The target is a MarR family DNA-binding transcriptional regulator from Actinomycetes.

Target sequence: MVHRLDGRATWLVGRAHLRSHGLLQEAFAAAGARPYHYRLLAALEESGPLSQAELGRAAGLDRGDVTRSLDVLGGSGLILREPDPADRKRNRVSITRAGRAELYRLDAVLTEVQERFLAPLSAGERAVFLGLVARLARDPEGAREA

Starting sequence of the 72-residue minibinder: SSDERLARFKELYEKFLRKARRAKSPQRLGKILRSFLRLVQETGASVDKANREIVYGYQQKAIDEVLRLQAQ

Folding the sequences together gives this model.
Amino acid sequence: MVHRLDGRATWLVGRAHLRSHGLLQEAFAAAGARPYHYRLLAALEESGPLSQAELGRAAGLDRGDVTRSLDVLGGSGLILREPDPADRKRNRVSITRAGRAELYRLDAVLTEVQERFLAPLSAGERAVFLGLVARLARDPEGAREA
Amino acid sequence: SSDERLARFKELYEKFLRKARRAKSPQRLGKILRSFLRLVQETGASVDKANREIVYGYQQKAIDEVLRLQAQ
């Protein structure tokens, strides 16, 4: 254990991230789902039907991960792949009613994960923490000096 | 206070119901639910544990209602 890092924000954020990541992986596994599946369903629910390429960009997943996940989701009846009416050589992916039900079930799982992650914080501390972390996550330095 | 924040949240839940029941597409209904789920997270972060459990109960109520509306 390295005590010199105890007060370093970047070190503390890294440790908190590891705990958050572990909780997310555990919860999704227990729910019988993958975080990739959640991201794909969320993208389709927000944007409506998408090509596989558009879906990969929206979900932040490479083509192979998208293809494998769509095979699983399609086999479970959560998405539908259809020929694109505008271009018969492409498929269009859409979310089904069952896919929306699954997405919303996983939204509730995420709420439970957040409660577990934030459990050490009081209500007042949670509000401050979320505000500060959201500011740090936007990285105004990355956008400010064009 | 925590109790005042919960009371305001319950009022906003009723507003969510009115919007959801008027939504004319699955896409619109999904957007309305997403906005409400964000409110659940914000309120949950600002109330004590007992009231937070009540707020999360409203999340499930909202999800159930949206799924019911989509089945019509």
């Amino acid at each position: 254990m390295v005590h010199r890092l105890d007060g370093r924000a970047t070190w503390l954020v890294g440790r908190a991230h590891l705990r958050s990541h572990g909780l997310l992986q555990e919860a999704f596994a227990a729910a019988g789902a993958r975080p990739y599946h959640y991201r794909l369903l969320a993208a389709l629910e927000e944007s409506g039907p998408l090509s596989q390429a558009e879906l990969g960009r929206a979900a932040g997943l490479d083509r192979g991960d998208v293809t494998r996940s769509l095979d699983v989701l399609g086999g479970s009846g959560l998405i539908l792949r259809e020929p694109d009416p505008a271009d018969r050589k492409r498929n269009r992916v859409s979310i089904t009613r069952a896919g929306r039900a699954e997405l919303y079930r996983l939204d509730a799982v995420l709420t439970e994960v957040q409660e577990r992650f934030l459990a050490p914080l009081s209500a007042g501390e949670r509000a401050v923490f979320l505000g500060l972390v959201a500011r740090l996550a936007r990285d105004p330095e990355g956008a400010r000096e064009a | 206070s925590s109790d005042e924040r919960l009371a305001r949240f319950k009022e906003l839940y009723e507003k969510f119901l009115r919007k959801a029941r008027r939504a004319k597409s699955p896409q619109r209904l999904g957007k309305i639910l997403r906005s409400f789920l964000r409110l659940v997270q914000e309120t949950g972060a600002s109330v004590d544990k007992a009231n937070r459990e009540i707020v999360y109960g409203y999340q499930q109520k909202a999800i159930d209602e949206v799924l019911r509306l989509q089945a019509q």

The site is a helical surface that includes target E45 and E46 and a stretch from R97 to L130. The binder faces it with its second and third helices. All binding outcomes here are computed from predicted structures, with nothing measured. Each variant is made from, and compared with, the running best, initially the starting design.

## Variant 1

Binder Q41, on helix 2, hydrogen-bonds to target T111 and Q114. On helix 3, L67 rests against target A101 and Y104, while Q70 grazes target R97, R100 and Y104. Does Q41→A + L67→D + Q70→E reduce affinity?

Result: Yes, predicted affinity falls sharply, and no reliable binding arrangement emerges. Removing hydrogen bonds and putting a charge into a hydrophobic contact could both contribute.

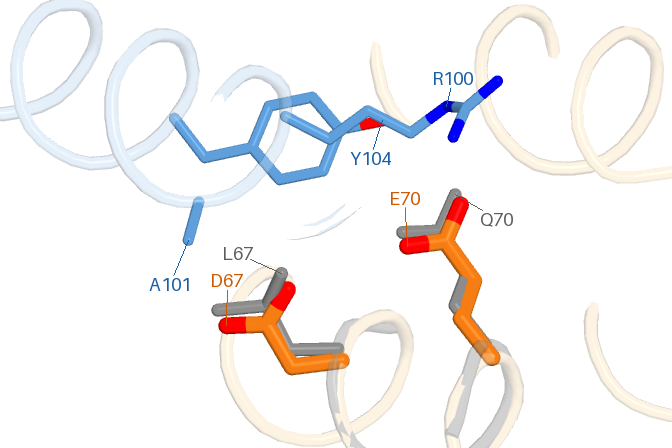
L67→D + Q70→E near target R100, A101 and Y104, with old side chains gray, new ones orange and target residues blue. Throughout, dashed lines are the polar contacts of just the one model drawn; the text counts only contacts that most of the models share.

## Variant 2

Binder L67 contacts target A101 and Y104, and Q70 sits at the interface's edge, one helical turn along. Does L67→I + Q70→F improve binding?

Result: No, modelled binding is far worse, with the binder's placement uncertain. Isoleucine's branching near the backbone or phenylalanine's bulk may fit poorly, but their effects cannot be separated.

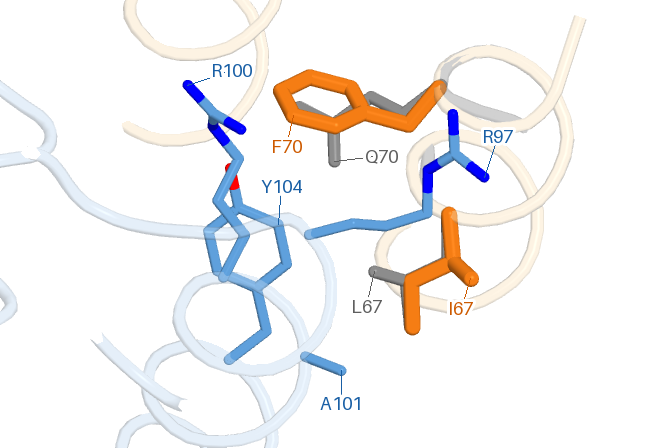
L67→I + Q70→F overlaid on the earlier pose, beside target R97, R100, A101 and Y104.

## Variant 3

Binder A45, on helix 2, touches target R126, and I63, on helix 3, lies against target Y104. What outcome is expected from A45→R + I63→L?

Result: Binding is likely to be severely impaired, and no convincing complex forms. The new arginine may repel target R126, and leucine may meet the tyrosine less snugly.

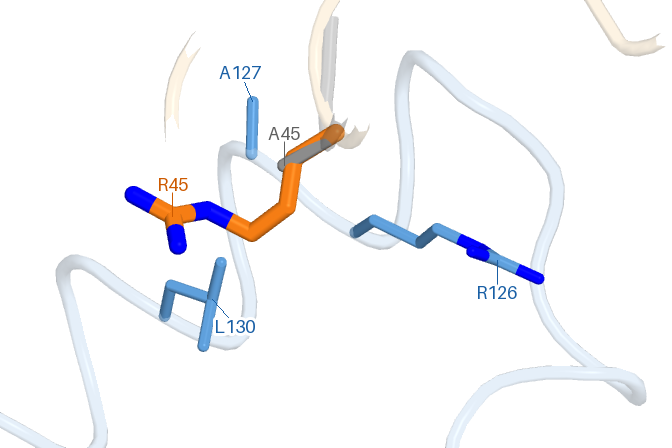
A45→R overlaid on the earlier pose, beside target R126, A127 and L130.

## Variant 4

Binder L33, on helix 2, leans against target Y104. What is the verdict on L33→A?

Result: Strongly detrimental in the prediction, which gives no dependable pose. Alanine's methyl group probably covers too little of the tyrosine to replace leucine's hydrophobic contact.

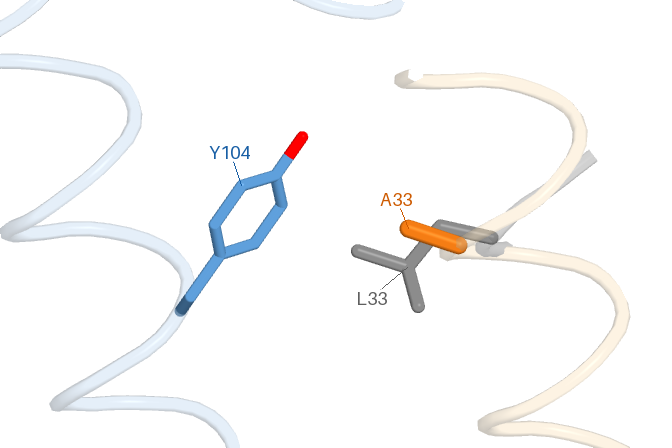
L33→A beside target Y104.

## Variant 5

Binder L33 contacts target Y104, whereas E53, on helix 3, has no consistent target partner. Does L33→F + E53→K reduce affinity?

Result: No, predicted affinity increases, and both substitutions enter the running best. F33 keeps the contact with target Y104, and K53 makes no lasting contact. Pairing aromatic rings may help, as may the charge reversal acting indirectly, but neither is tested alone.

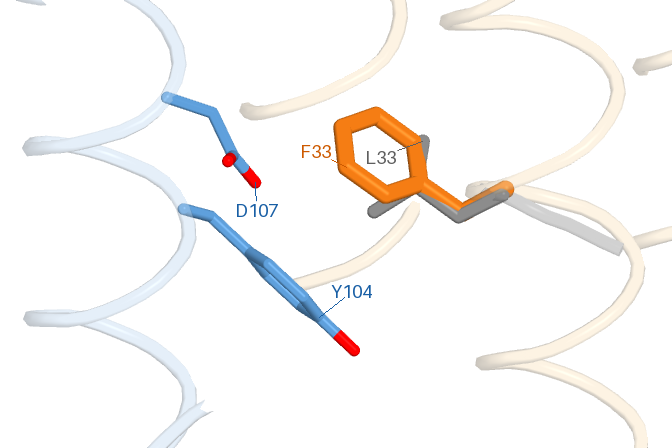
L33→F beside target Y104 and D107.

## Variant 6

On binder helix 3, R52 forms a salt bridge with target E115 and lies against the like-charged R126. Binder Y56 touches target T111 and hydrogen-bonds to E115, while I63 meets target Y104. Does R52→N + Y56→S + I63→L improve binding?

Result: No, computed binding is much worse, without a trustworthy pose. The shorter, neutral asparagine and serine probably cannot hold target E115, though leucine may share the blame.

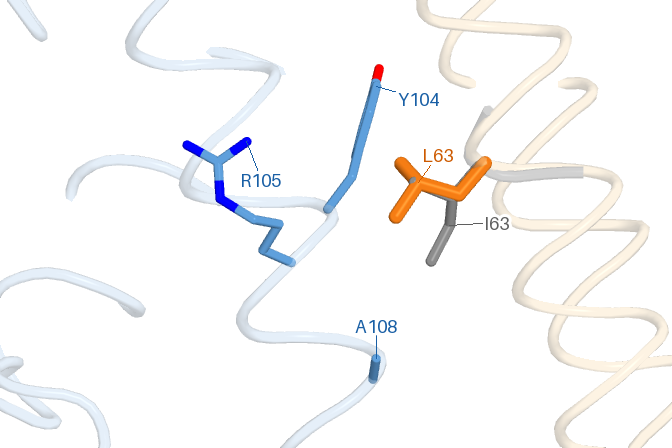
I63→L overlaid on the earlier pose, beside target Y104, R105 and A108.

## Variant 7

Binder R34, on helix 2, makes a salt bridge with target E45 and touches E46. Binder R52 pairs with target E115. How is R34→K + R52→E expected to compare with the running best?

Result: Likely far weaker, with no well-defined complex. Lysine preserves the positive charge but changes its reach, while glutamate puts an acid opposite target E115. Repulsion is a plausible cause, although it is not isolated.

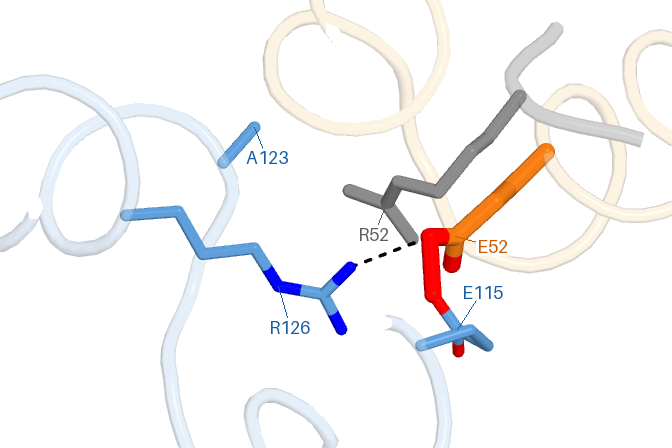
R52→E beside target E115, A123 and R126.

## Variant 8

Binder Q59, on helix 3, sits against target T111 and hydrogen-bonds to it. What is the verdict on Q59→T?

Result: Predicted to be highly detrimental, leaving the pose unresolved. Threonine is also polar, but it is probably too short to reach the same partner, and it is less favorable in a helix.

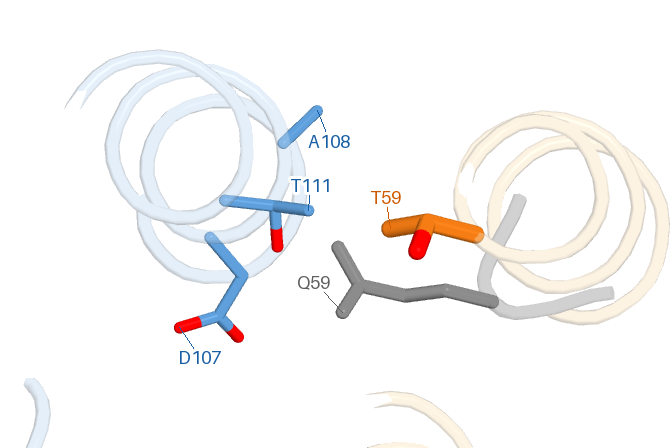
Q59→T beside target D107, A108 and T111.

## Variant 9

Binder L67 nestles against target A101 and Y104. Does L67→F reduce affinity?

Result: Yes, modelled affinity drops steeply, and the binder cannot be placed reliably. Both side chains are hydrophobic, which suggests that this spot depends on shape and poorly accommodates a broad, rigid ring.

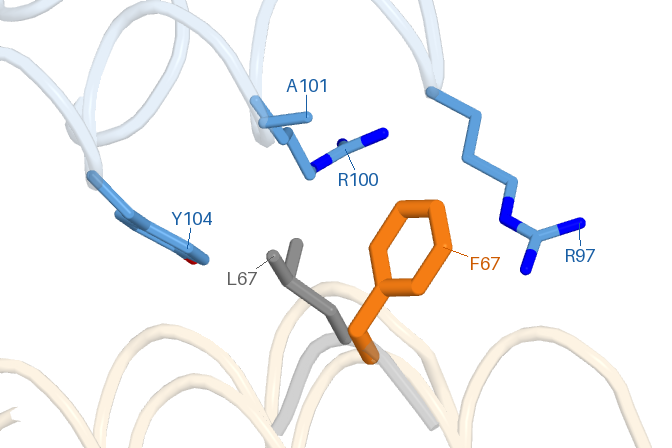
L67→F beside target R97, R100, A101 and Y104.

## Variant 10

Binder G30, on helix 2, only brushes target E45 and Y104. Does G30→R improve binding?

Result: No, predicted binding is far worse, with no credible docked arrangement. Arginine could in principle pair with target E45, but there may be too little room for a long side chain here.

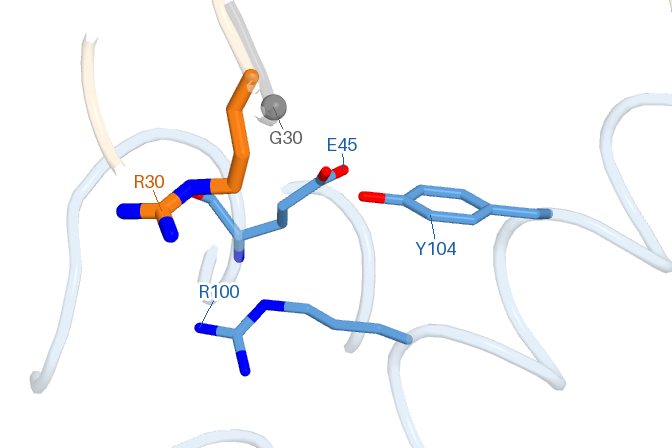
G30→R beside target E45, R100 and Y104.

## Variant 11

Binder Q59 supplies a hydrogen bond to target T111. What outcome is expected from Q59→R?

Result: Binding is likely to be greatly impaired, and the pose is uncertain. Since shorter threonine and longer, charged arginine both fare badly, glutamine's length and neutral amide seem well matched to this spot.

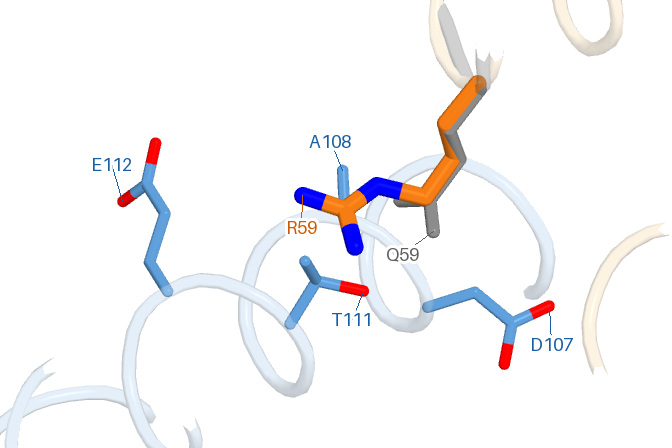
Q59→R overlaid on the earlier pose, beside target D107, A108, T111 and E112.

## Variant 12

Binder F33 contacts target Y104, R34 engages target E45 and E46, and the loop residue V47 skims target A123. What is the verdict on F33→G + R34→G + V47→I?

Result: Severely detrimental as computed, with no clear binding mode. The glycines remove an aromatic contact and a salt bridge and may loosen helix 2. The loop substitution's share is unknown.

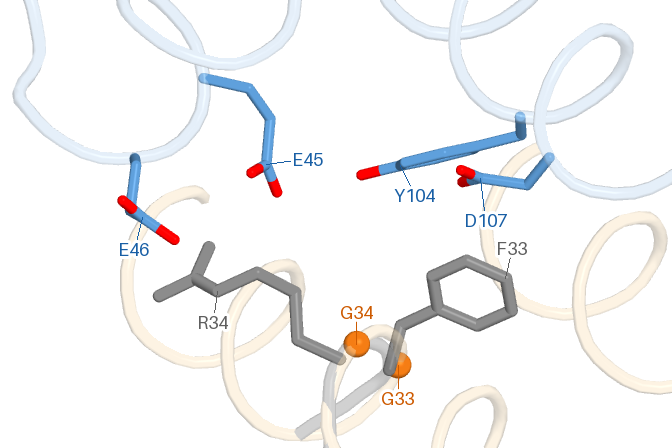
F33→G + R34→G overlaid on the earlier pose, beside target E45, E46, Y104 and D107.

## Variant 13

Binder Q41 hydrogen-bonds to target T111 and Q114, while A45 lightly contacts target A123, G124, R126, A127 and L130. Does Q41→L + A45→L reduce affinity?

Result: Yes, predicted affinity decreases greatly. L41 lies against target E115, and L45 finds no regular partner. Binder R52 stops resting on target R126, and Q70 loses a backbone hydrogen bond to target R97. Leucine's inability to replace glutamine's hydrogen bonds may explain part of the loss.

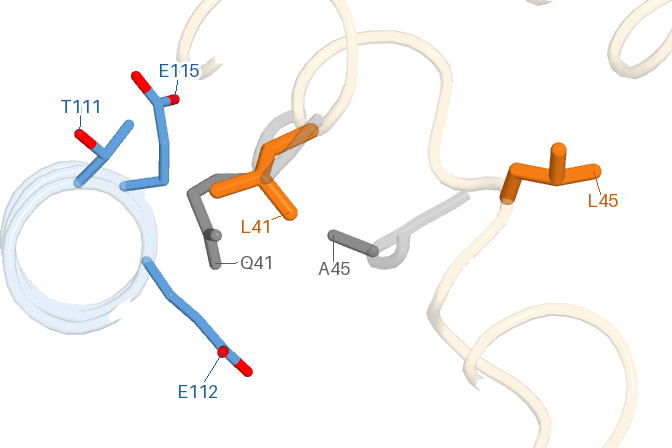
Q41→L + A45→L near target T111, E112 and E115, with the old binder overlaid on the new pose.

## Variant 14

On binder helix 2, R28 has no persistent target contact, F33 meets target Y104, and A45 grazes the patch around target R126. Does R28→E + F33→L + A45→F improve binding?

Result: Yes, predicted binding improves, and this becomes the running best, with K53 retained. In a shifted pose, F45 lies against target E115 and R116, the restored L33 contacts target Y104, and E28 remains unengaged.

Binder R34 trades target E46 for D107, L37 adds target A108, and Q41 settles against target T111. Binder R52 loses its salt bridge to target E115 but also escapes the like charge of R126. The larger surface of F45 may help, though credit belongs to the whole set.

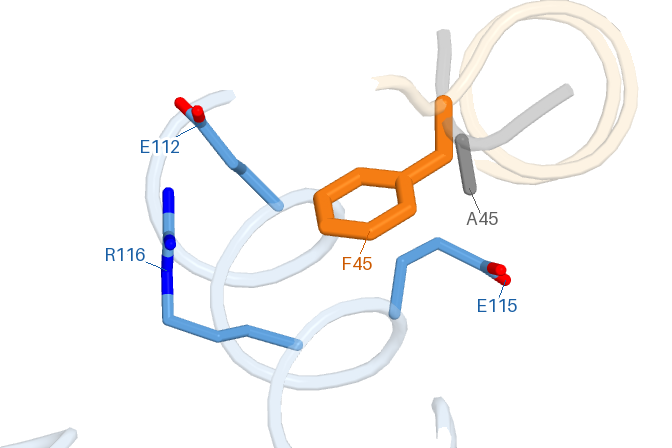
A45→F near target E112, E115 and R116, with the old binder overlaid on the new pose.

## Variant 15

Along binder helix 2, G30 brushes target E45 and Y104, L37 contacts target D107 and A108, and Q41 meets target T111, E112 and E115. How is G30→R + L37→I + Q41→N expected to fare?

Result: Likely much worse than the running best, with no reliable placement. G30→R is damaging alone in variant 10 and could suffice here, so little can be inferred about the other substitutions.

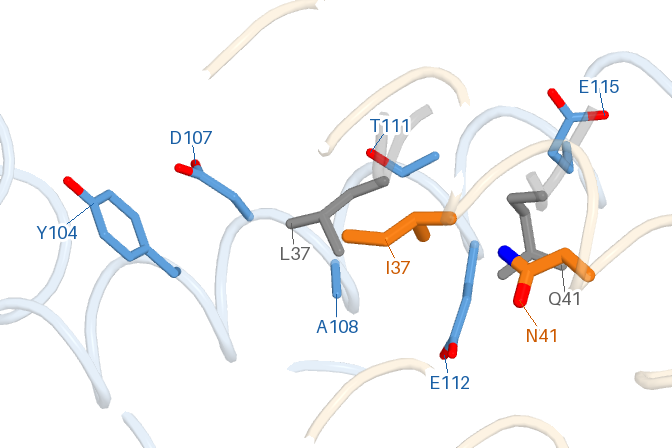
L37→I + Q41→N beside target Y104, D107, A108, T111, E112 and E115.

## Variant 16

Binder Q41 rests against target T111, E112 and E115. What is the verdict on Q41→L alone?

Result: Detrimental to predicted binding. The pose moves, and L41 only grazes target T111 and Q114. Binder F45 gains target L118 and L130, R34 trades target D107 for E46, L37 loses target A108, and E42 moves away from the like-charged target E115. This polar patch appears to suit an amide better than a hydrocarbon.

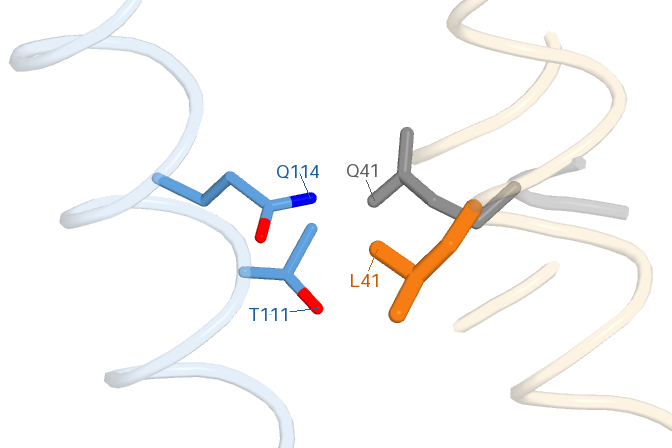
Q41→L near target T111 and Q114, with the old binder overlaid on the new pose.

## Variant 17

Binder Y13, on helix 1, makes no sustained contact with the target. Does Y13→F, which removes a hydroxyl group, reduce affinity?

Result: No, computed affinity increases, and F13 joins the running best. It also has no regular target partner, yet the pose shifts. Binder Q41 gains a hydrogen bond to target Q114, which F45 now touches too, and R34 trades target D107 for E46. Binder L37 leaves target A108, and Q41 loses its close packing with target T111. Direct contacts do not explain the gain, which may reflect a change within the binder's fold.

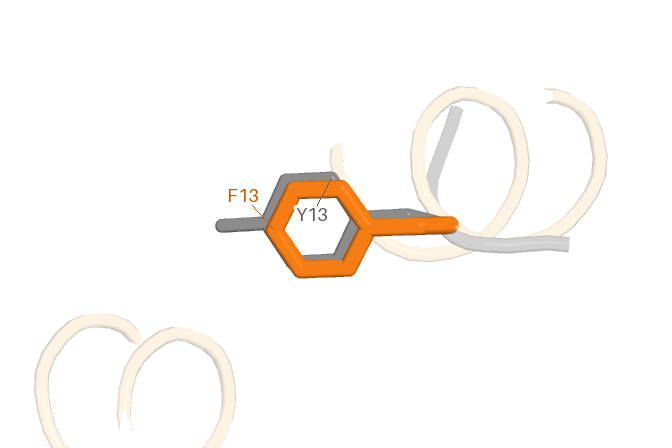
Y13→F with the old binder overlaid on the new pose, and no target residue near enough to draw.

## Variant 18

On binder helix 2, L33 contacts target Y104, L37 contacts target D107, and S46 just reaches target A123. Does L33→A + L37→I + S46→L improve binding?

Result: No, predicted binding is far worse. A33 and I37 keep the same partners, and L46 skims target A123 and A127. Binder Q59 loses its close packing with target T111, and Q70 its hydrogen bond to target Y104. Alanine may again be too small, as in variant 4, but its effect is not isolated here.

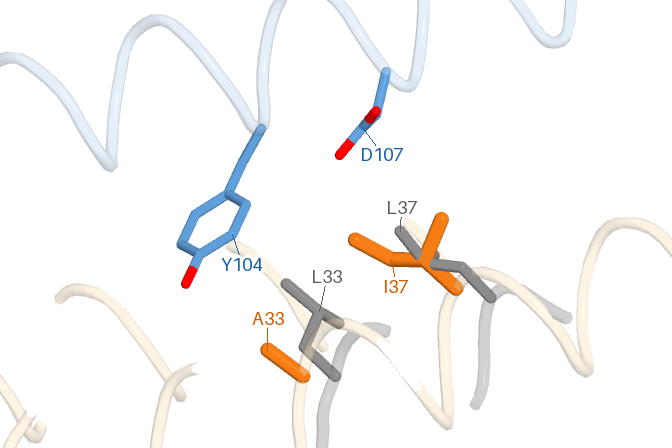
L33→A + L37→I beside target Y104 and D107.

## The overall best

Variant 17 is the overall best, with a confidently modelled interface and far better predicted binding than the start. It carries Y13→F + R28→E + A45→F + E53→K.

Final sequence: SSDERLARFKELFEKFLRKARRAKSPQELGKILRSFLRLVQETGFSVDKANRKIVYGYQQKAIDEVLRLQAQ

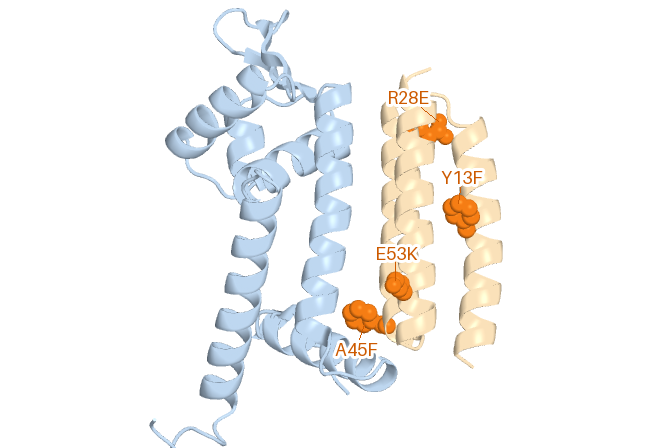
The whole final complex, with the target pale blue, the binder pale orange and side chains that differ from the start as orange spheres.

## What this target wants

The predictions favor a hydrophobic cluster of binder L33, I63, V66 and L67 around target Y104, edged by a hydrogen bond from binder Q70. Position 33 accepts leucine or phenylalanine, whereas position 67 does best with leucine among the residues tried.

In the middle of the site, they favor glutamine at binder positions 41 and 59, both hydrogen-bonding to target T111 and Q41 also to target Q114. Binder R34 pairs with target E45, L37 contacts target D107, and R52 and Y56 engage target E115. Those binder residues are changed only in combinations, so their individual importance is less certain.

Phenylalanine at binder position 45 covers target Q114, L118, R126 and L130, although its benefit, like that of binder E28 and K53, is never isolated. Away from the interface, binder F13 is favored in its own right.

The predictions argue most directly against alanine at binder position 33, arginine at 30, phenylalanine at 67, leucine at 41, and threonine or arginine at 59. More tentatively, they disfavor acids at 52 and 67, arginine at 45, and glycines at 33 and 34.